The binder covers a patch where three parts of the target meet: the flexible start of the chain, the first helix with the loop that follows it, and a second loop further along, with one more loop residue at the edge. The patch is mixed in character. Greasy side chains sit beside an aromatic ring, a few charges and some exposed backbone, so a binder needs both nonpolar contacts and well-placed polar ones. The target is a helix-turn-helix type 11 domain-containing protein, and the sequence shown may be one domain of it.

Target sequence: MDLKGNDKRIYSLIGVGIEKAITARHIAQQTNLDKRTVRECVRRLIIKHKIPIIGNRKGNHKGYFIPANHSELMAGIGALEKQIEEEKKRLEVLLEAEV

The binder is a nanobody, a single antibody domain that reaches its target mostly through three loops, CDR1, CDR2 and CDR3. Residues are numbered sequentially along each chain, not by an antibody scheme.

Starting nanobody: QVQLQESGGGLVQAGGSLTLSCAVSGLTSSVFVMGWFRQAPGKEREFVAAIDLLVGSTYYTDSVKGRFTISRDNAKNTVFLQMNSLKPEDTAVYYCAAITRPVKEPPNPLELYKYWGQGTQVTVSS

In the starting model, CDR2 does much of the work. The binder's L53 lies against the target's M1, L54 covers L3, Y11 and I51 and pairs backbone to backbone with L3, and V55 rests on Y11. From CDR1, S29 meets K50 and F32 meets I51. From CDR3, P102 sits on P52 and I66, while the side chain of K104 hydrogen-bonds to the backbone of Y11 and I14. The framework residue R72 forms a salt bridge with D2.

Nothing here was tested at the bench: the structures are computed, and so is every effect on binding. Each variant is compared with the incumbent, the best design so far, and replaces it only if it is predicted to bind better.

## Variant 1: F32→Y/V103→E

The first variant has two substitutions. In CDR1, F32, whose ring lies against the target's I51, becomes tyrosine. In CDR3, V103, which only grazes the target's Y11, becomes glutamate.

Together they are predicted to impair binding severely, and the incumbent stays. The model finds no placement it trusts for either new side chain, so there are no new contacts to read. Both substitutions add polarity near nonpolar or aromatic target groups, which may be the trouble, but the pair doesn't show which one matters more.

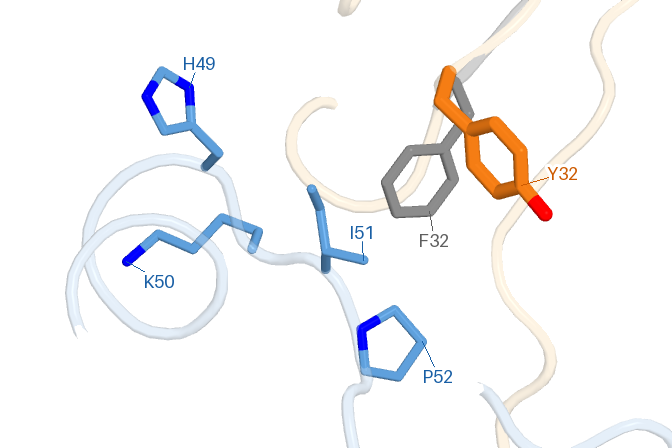
Close-up of F32→Y near the target's H49, K50, I51 and P52, with the variant laid onto the earlier design's pose; the old side chain is gray, the new one orange and the target's residues blue. Dashes in these pictures mark polar contacts in a single prediction; the text counts only contacts that most of the models share.

## Variant 2: L53→R/L54→Y

Both substitutions fall in CDR2. L53, which packs against the target's M1, becomes arginine. Its neighbor L54, which covers L3, Y11 and I51 and shares a backbone hydrogen bond with L3, becomes tyrosine.

The change is computed to be strongly unfavorable, so the incumbent is kept. Neither new residue has a dependable position in the model. One likely reason is size: two leucines that fit the surface give way to two larger side chains, one of them charged. The two effects can't be separated here.

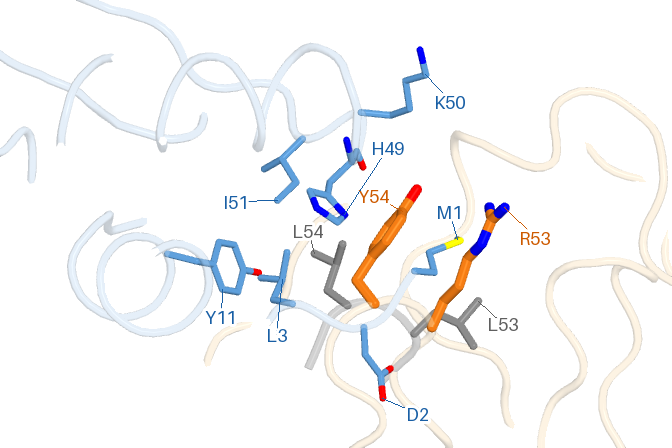
Close-up of L53→R/L54→Y near the target's M1, L3, Y11 and I51, with the variant laid onto the earlier design's pose.

## Variant 3: G56→N

G56, also in CDR2, has no side chain and only brushes the target's D2. The substitution gives it asparagine, a small polar side chain.

Predicted affinity is essentially unchanged, and the incumbent stays. Yet the model does show something new: N56 hydrogen-bonds to D2 and rests against it. The added bond brings no predicted gain, perhaps because D2 is already paired with the binder's R72, whose full charge suits an acid better.

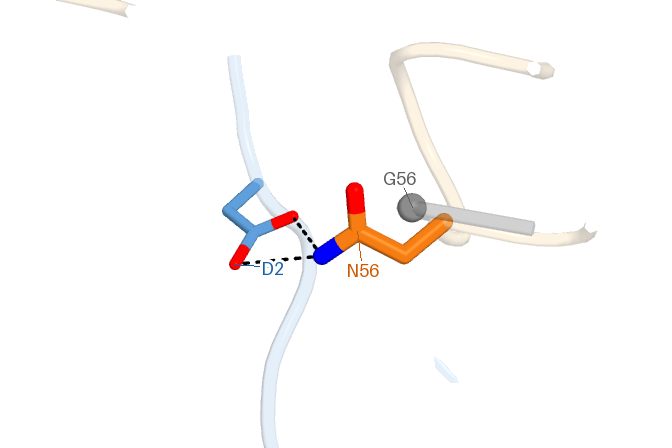
Close-up of G56→N beside the target's D2.

## Variant 4: V55→T

V55 sits in CDR2 against the ring of the target's Y11. Threonine is close to valine in size but carries a hydroxyl group.

Binding is predicted to be about as strong as before, so the incumbent holds its place. T55 still lies against Y11, and no new partner for its hydroxyl appears. Similar size probably explains the similar result: the contact with the ring survives, and the added polarity earns nothing visible.

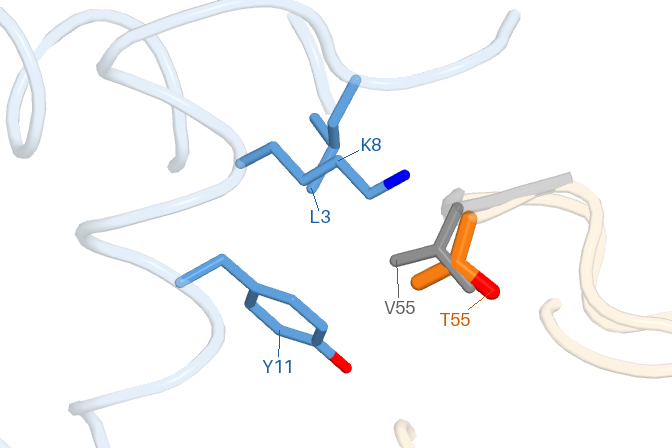
Close-up of V55→T near the target's L3, K8 and Y11.

## Variant 5: L53→I/L54→Y

This variant returns to the CDR2 pair. L53, on the target's M1, becomes isoleucine, a leucine isomer that is just as greasy. L54, on L3, Y11 and I51, becomes tyrosine.

The pair is predicted to impair binding by a large margin, and the incumbent remains. Once more the model offers no reliable position for either residue. No charge is introduced at 53 this time, so charge there can't be the whole explanation for such losses. The bulky, partly polar tyrosine at 54 is a reasonable suspect, though not an isolated one.

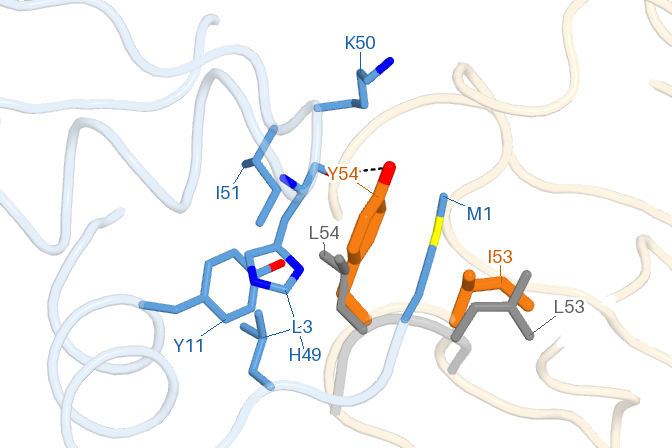
Close-up of L53→I/L54→Y near the target's M1, L3, Y11 and I51.

## Variant 6: L54→S

Here L54 changes alone. The leucine that covers the target's L3, Y11 and I51 becomes serine, which is much smaller and polar.

Predicted affinity decreases sharply, so the incumbent is retained. S54 has no trustworthy pose, and the backbone hydrogen bond with L3 can no longer be counted on. The likely cause is that serine gives up greasy surface and puts a hydroxyl where the target's neighboring side chains are largely nonpolar.

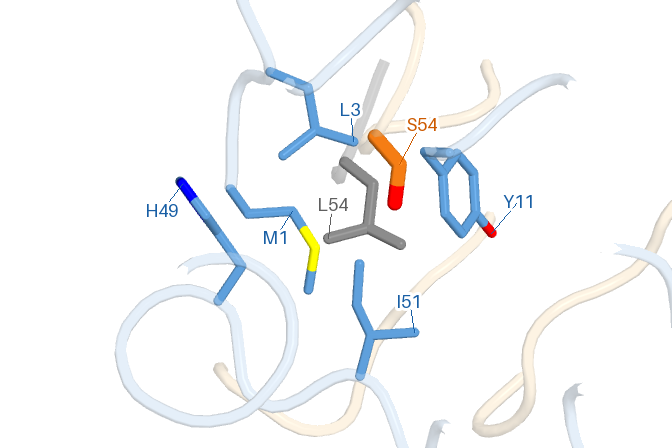
Close-up of L54→S near the target's M1, L3, Y11 and I51.

## Variant 7: S29→Q/L54→A

S29, in CDR1, touches the target's K50 and becomes glutamine. L54, in CDR2, becomes alanine, which is as small as serine but nonpolar.

This variant is predicted to improve binding, and it becomes the new incumbent. Q29 makes no lasting contact, so the touch on K50 is gone. A54 keeps the backbone pairing with L3, still meets L3 and Y11, and now reaches M1, though it no longer covers I51. Around it, the binder's F32 also meets M1, V55 meets K8, and the side chain of R72 hydrogen-bonds to the backbone of M1. A smaller residue at 54 may let the start of the target chain sit closer, but the pair was only tried together.

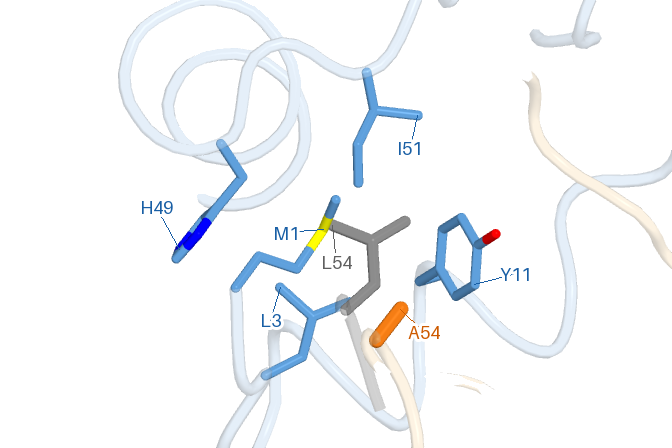
Close-up of L54→A near the target's M1, L3, Y11 and I51.

## Variant 8: A54→I/K104→V

In CDR2, A54, now against the target's M1, L3 and Y11, becomes the larger isoleucine. In CDR3, K104 becomes valine. That lysine's side chain hydrogen-bonds to the backbone of Y11 and I14 and lies along Y11 and V16.

The result is computed to be highly unfavorable, and the incumbent stays. The model commits to no pose for either residue. Valine's side chain cannot form hydrogen bonds, so losing the lysine's two is a probable part of the cost. The added bulk at 54 may contribute too.

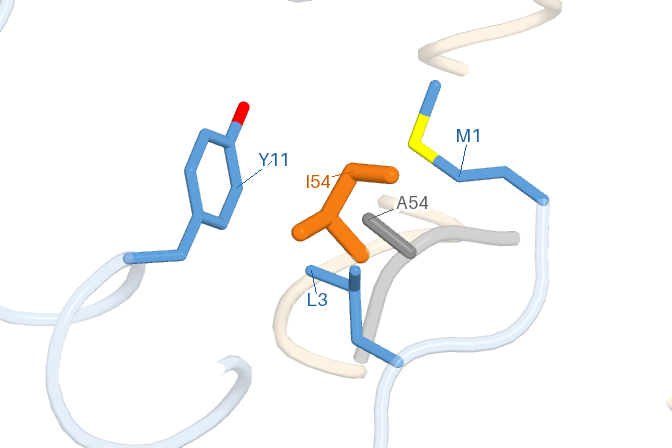
Close-up of A54→I near the target's M1, L3 and Y11.

## Variant 9: A54→L/K104→V

The same two positions change again. A54 goes back to leucine, the residue the starting design had there, and K104 once more becomes valine, giving up its polar hold on the backbone of the target's Y11 and I14.

Binding is predicted to be far weaker, and the incumbent is unchanged. Neither residue is placed with confidence. The loss of the lysine's hydrogen bonds is again a plausible contributor, but K104→V never appears alone, so its share remains unknown.

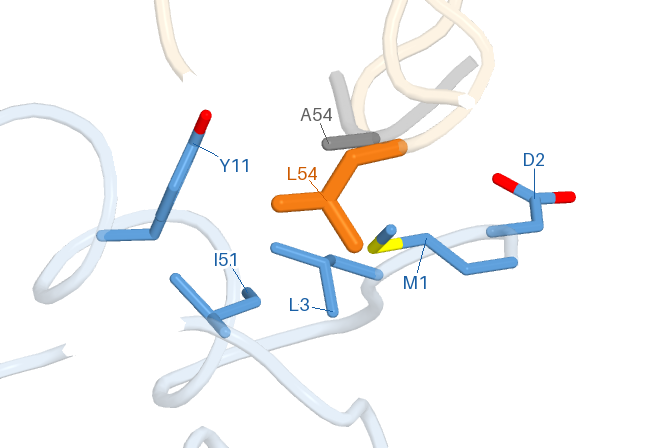
Close-up of A54→L near the target's M1, L3, Y11 and I51, with the variant laid onto the earlier design's pose.

## Variant 10: V55→W

In the incumbent, V55 of CDR2 packs against the target's K8 and Y11, and its backbone hydrogen-bonds to K8. Tryptophan, the largest side chain, takes its place.

The substitution is predicted to impair binding badly, so the incumbent carries on. W55 has no well-defined position in the model. An aromatic residue might seem a good match for Y11, but the likeliest problem is sheer size in a spot that valine fills comfortably.

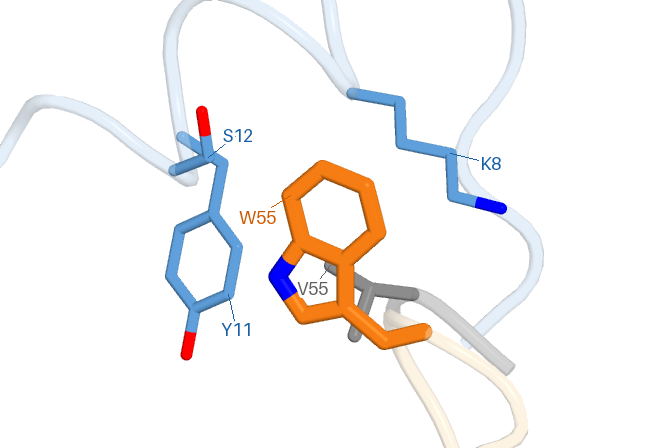
Close-up of V55→W near the target's K8, Y11 and S12.

## Variant 11: L53→I/P102→L

L53, in CDR2, now only skims the target's M1 and D2, and it becomes isoleucine. P102, in CDR3, sits on P52 and I66 and becomes leucine.

Predicted affinity drops steeply, and the incumbent stays in place. No firm pose emerges for either new residue. Both substitutions keep the surface nonpolar, so lost greasiness is an unlikely cause. A difference in side-chain shape is more plausible, at one position or both.

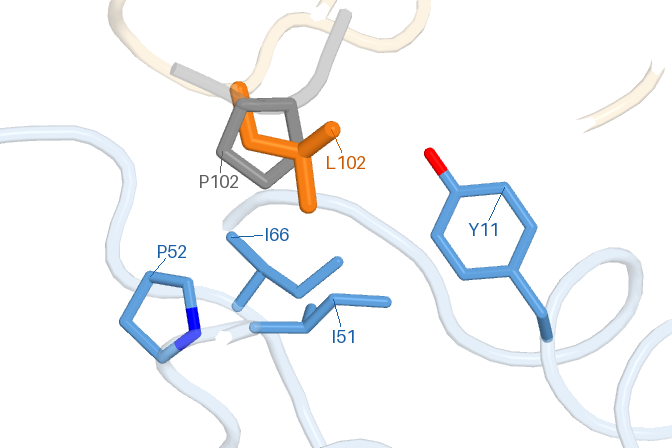
Close-up of P102→L near the target's Y11, I51, P52 and I66.

## Variant 12: E105→D/P106→K

These CDR3 neighbors make no steady contact with the target. E105 becomes aspartate, which is shorter but has the same charge, and P106 becomes lysine, which adds a positive charge.

Predicted affinity barely moves, and the incumbent is kept. D105 and K106 are also clear of the target. That fits the flat result: side chains that don't meet the target have little direct means of changing the interface.

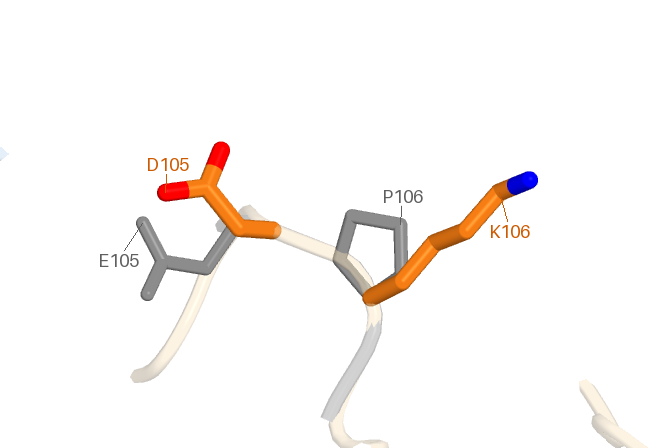
Close-up of E105→D/P106→K, with no target residue close enough to be drawn.

## Variant 13: V55→M

Position 55 in CDR2 changes again. V55, which packs on the target's K8 and Y11 and bonds to K8 through its backbone, becomes methionine, which is longer and flexible but still nonpolar.

The substitution is computed to be favorable, and this variant becomes the incumbent. M55 keeps the backbone hydrogen bond and both earlier contacts, and it also reaches S12. Elsewhere, the binder's N74 loses a hydrogen bond to D2, evidently a tolerable price. The extra length probably helps by covering more of the helix without tryptophan's bulk.

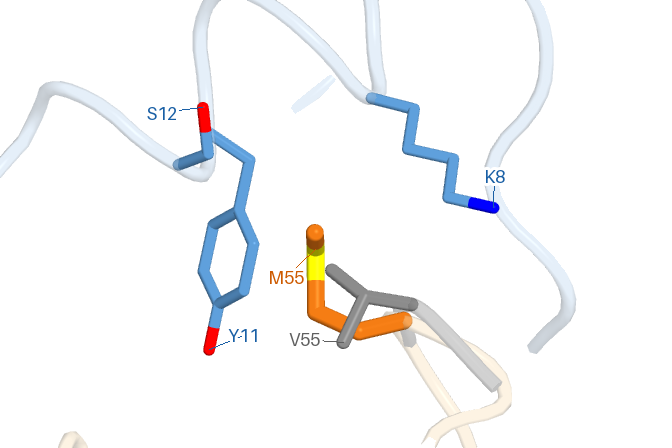
Close-up of V55→M near the target's K8, Y11 and S12.

## Variant 14: S30→T/A54→P

In CDR1, S30, which lightly touches the target's M1, H49 and K50, becomes threonine. In CDR2, A54, which packs on M1, L3 and Y11 and pairs with the backbone of L3, becomes proline.

Together they are predicted to improve binding, and the variant takes over as incumbent. T30 makes the same light touches as before, and P54 keeps every contact of A54, including the backbone hydrogen bond. The contacts therefore don't explain the gain, nor do they show which substitution brings it.

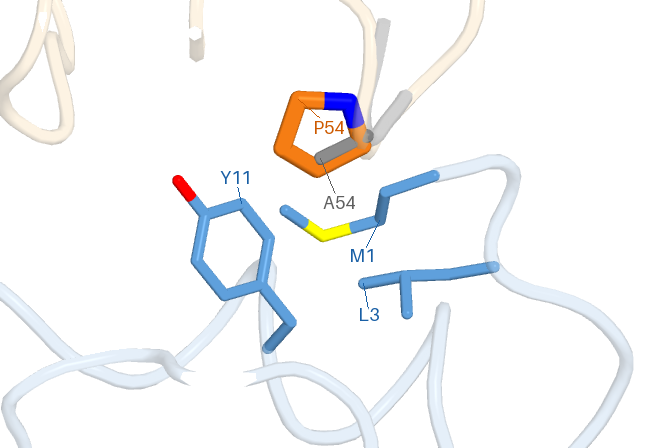
Close-up of A54→P near the target's M1, L3 and Y11.

## Variant 15: L53→I

L53→I is now tried alone. In the incumbent this CDR2 leucine makes only light contact with the target's M1 and D2.

It is predicted to impair binding, plainly though not drastically, and the incumbent remains. I53 touches the same two residues just as lightly. The visible change lies next door, where the binder's R72 loses both its salt bridge and its packing with D2. Losing that charge pairing probably accounts for much of the drop, although the contacts don't show why isoleucine disturbs it.

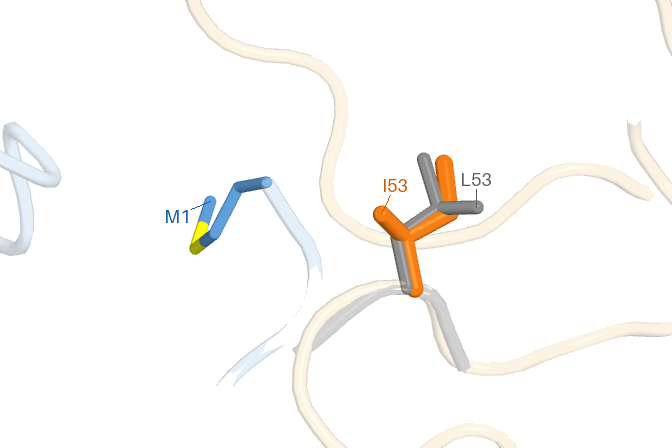
Close-up of L53→I near the target's M1.

## Variant 16: P54→I

P54, in CDR2, packs on the target's M1, L3 and Y11 and pairs with the backbone of L3. It becomes isoleucine, which is larger and equally nonpolar.

This is computed to be very unfavorable, so the incumbent stays. I54 keeps the backbone bond and its contacts with L3 and Y11 but loses M1. The binder's F32 leaves M1 as well, and M55 gives up both its backbone bond to K8 and its contact with S12. The added bulk probably pushes neighboring contacts apart.

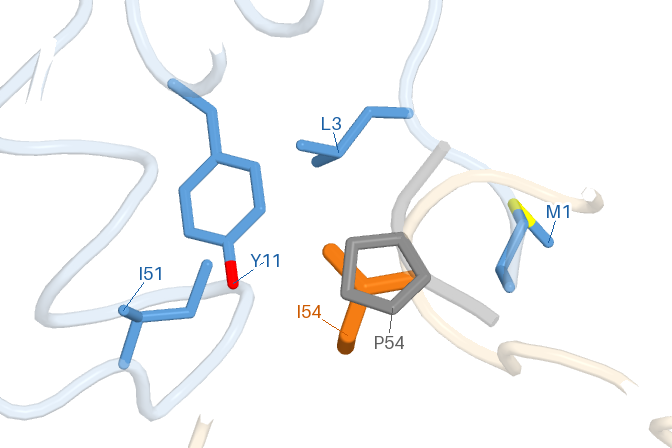
Close-up of P54→I near the target's M1, L3, Y11 and I51.

## Variant 17: V31→A/P102→A

V31, in CDR1, barely meets the target's M1. P102, in CDR3, sits on P52 and I66. Both become alanine.

Predicted affinity falls heavily, and the incumbent is kept. A31 still grazes M1, while A102 holds on to I66 but loses P52. The binder's F32 also loses M1, and K104 no longer packs on Y11. T30 gains contact with M1 and a side-chain hydrogen bond to the backbone of K50, but this doesn't make up the difference. Less nonpolar surface is the likely reason, with the share of each substitution unresolved.

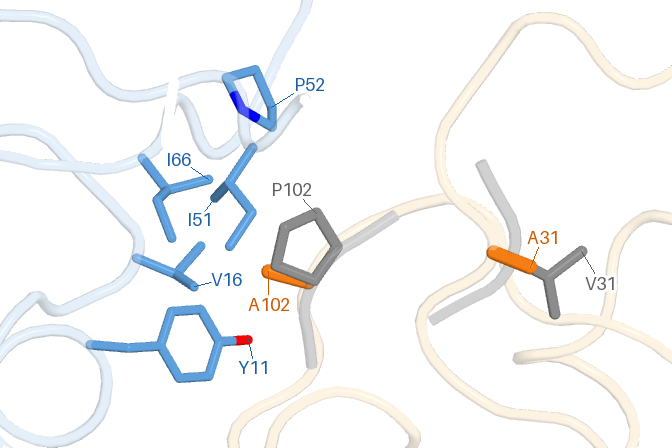
Close-up of V31→A/P102→A near the target's Y11, I51, P52 and I66.

## The final design

The last incumbent, which arose with S30→T/A54→P, is the best design overall. It differs from the start by S29→Q, S30→T, L54→P and V55→M, and it is predicted to bind far better than the start.

Final nanobody: QVQLQESGGGLVQAGGSLTLSCAVSGLTQTVFVMGWFRQAPGKEREFVAAIDLPMGSTYYTDSVKGRFTISRDNAKNTVFLQMNSLKPEDTAVYYCAAITRPVKEPPNPLELYKYWGQGTQVTVSS

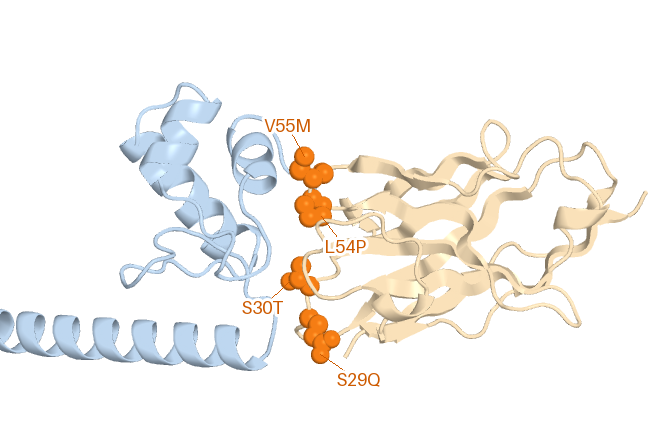
The whole final complex, with the target in pale blue, the binder in pale orange and the side chains that differ from the start shown as orange spheres.

## What this target wants from a binder

The predictions favor a CDR2 that fits closely over the start of the target chain and its first helix. Position 54 appears to want a small, nonpolar residue that keeps the backbone pairing with L3. Proline and alanine appear in the improved designs, though each arrived with a CDR1 change. Serine is predicted to be poor there, as is isoleucine in place of proline, and tyrosine fared badly in both pairs that included it.

Position 55 favors a slim side chain against K8 and Y11. Methionine is the best one tried, valine and threonine looked equivalent in the starting design, and tryptophan is predicted to be far too large. At 53, leucine is preferred over isoleucine, even though it touches little itself.

Charge matters where it has a partner. R72 pairs with D2, and K104 holds the backbone of Y11 and I14. R72 was never changed, and K104 was changed only alongside position 54, so the case for keeping them rests mainly on their contacts. The same caution applies to F32 on M1 and I51, and to P102 on P52 and I66: every variant that altered them is predicted to be much worse, but always with a second substitution present.

Positions 56, 105 and 106 look tolerant, and an extra hydrogen bond to D2 from position 56 added nothing. The main things to avoid are bulk or a hydroxyl at 54, a very large ring at 55, and changes that cost R72 its hold on D2.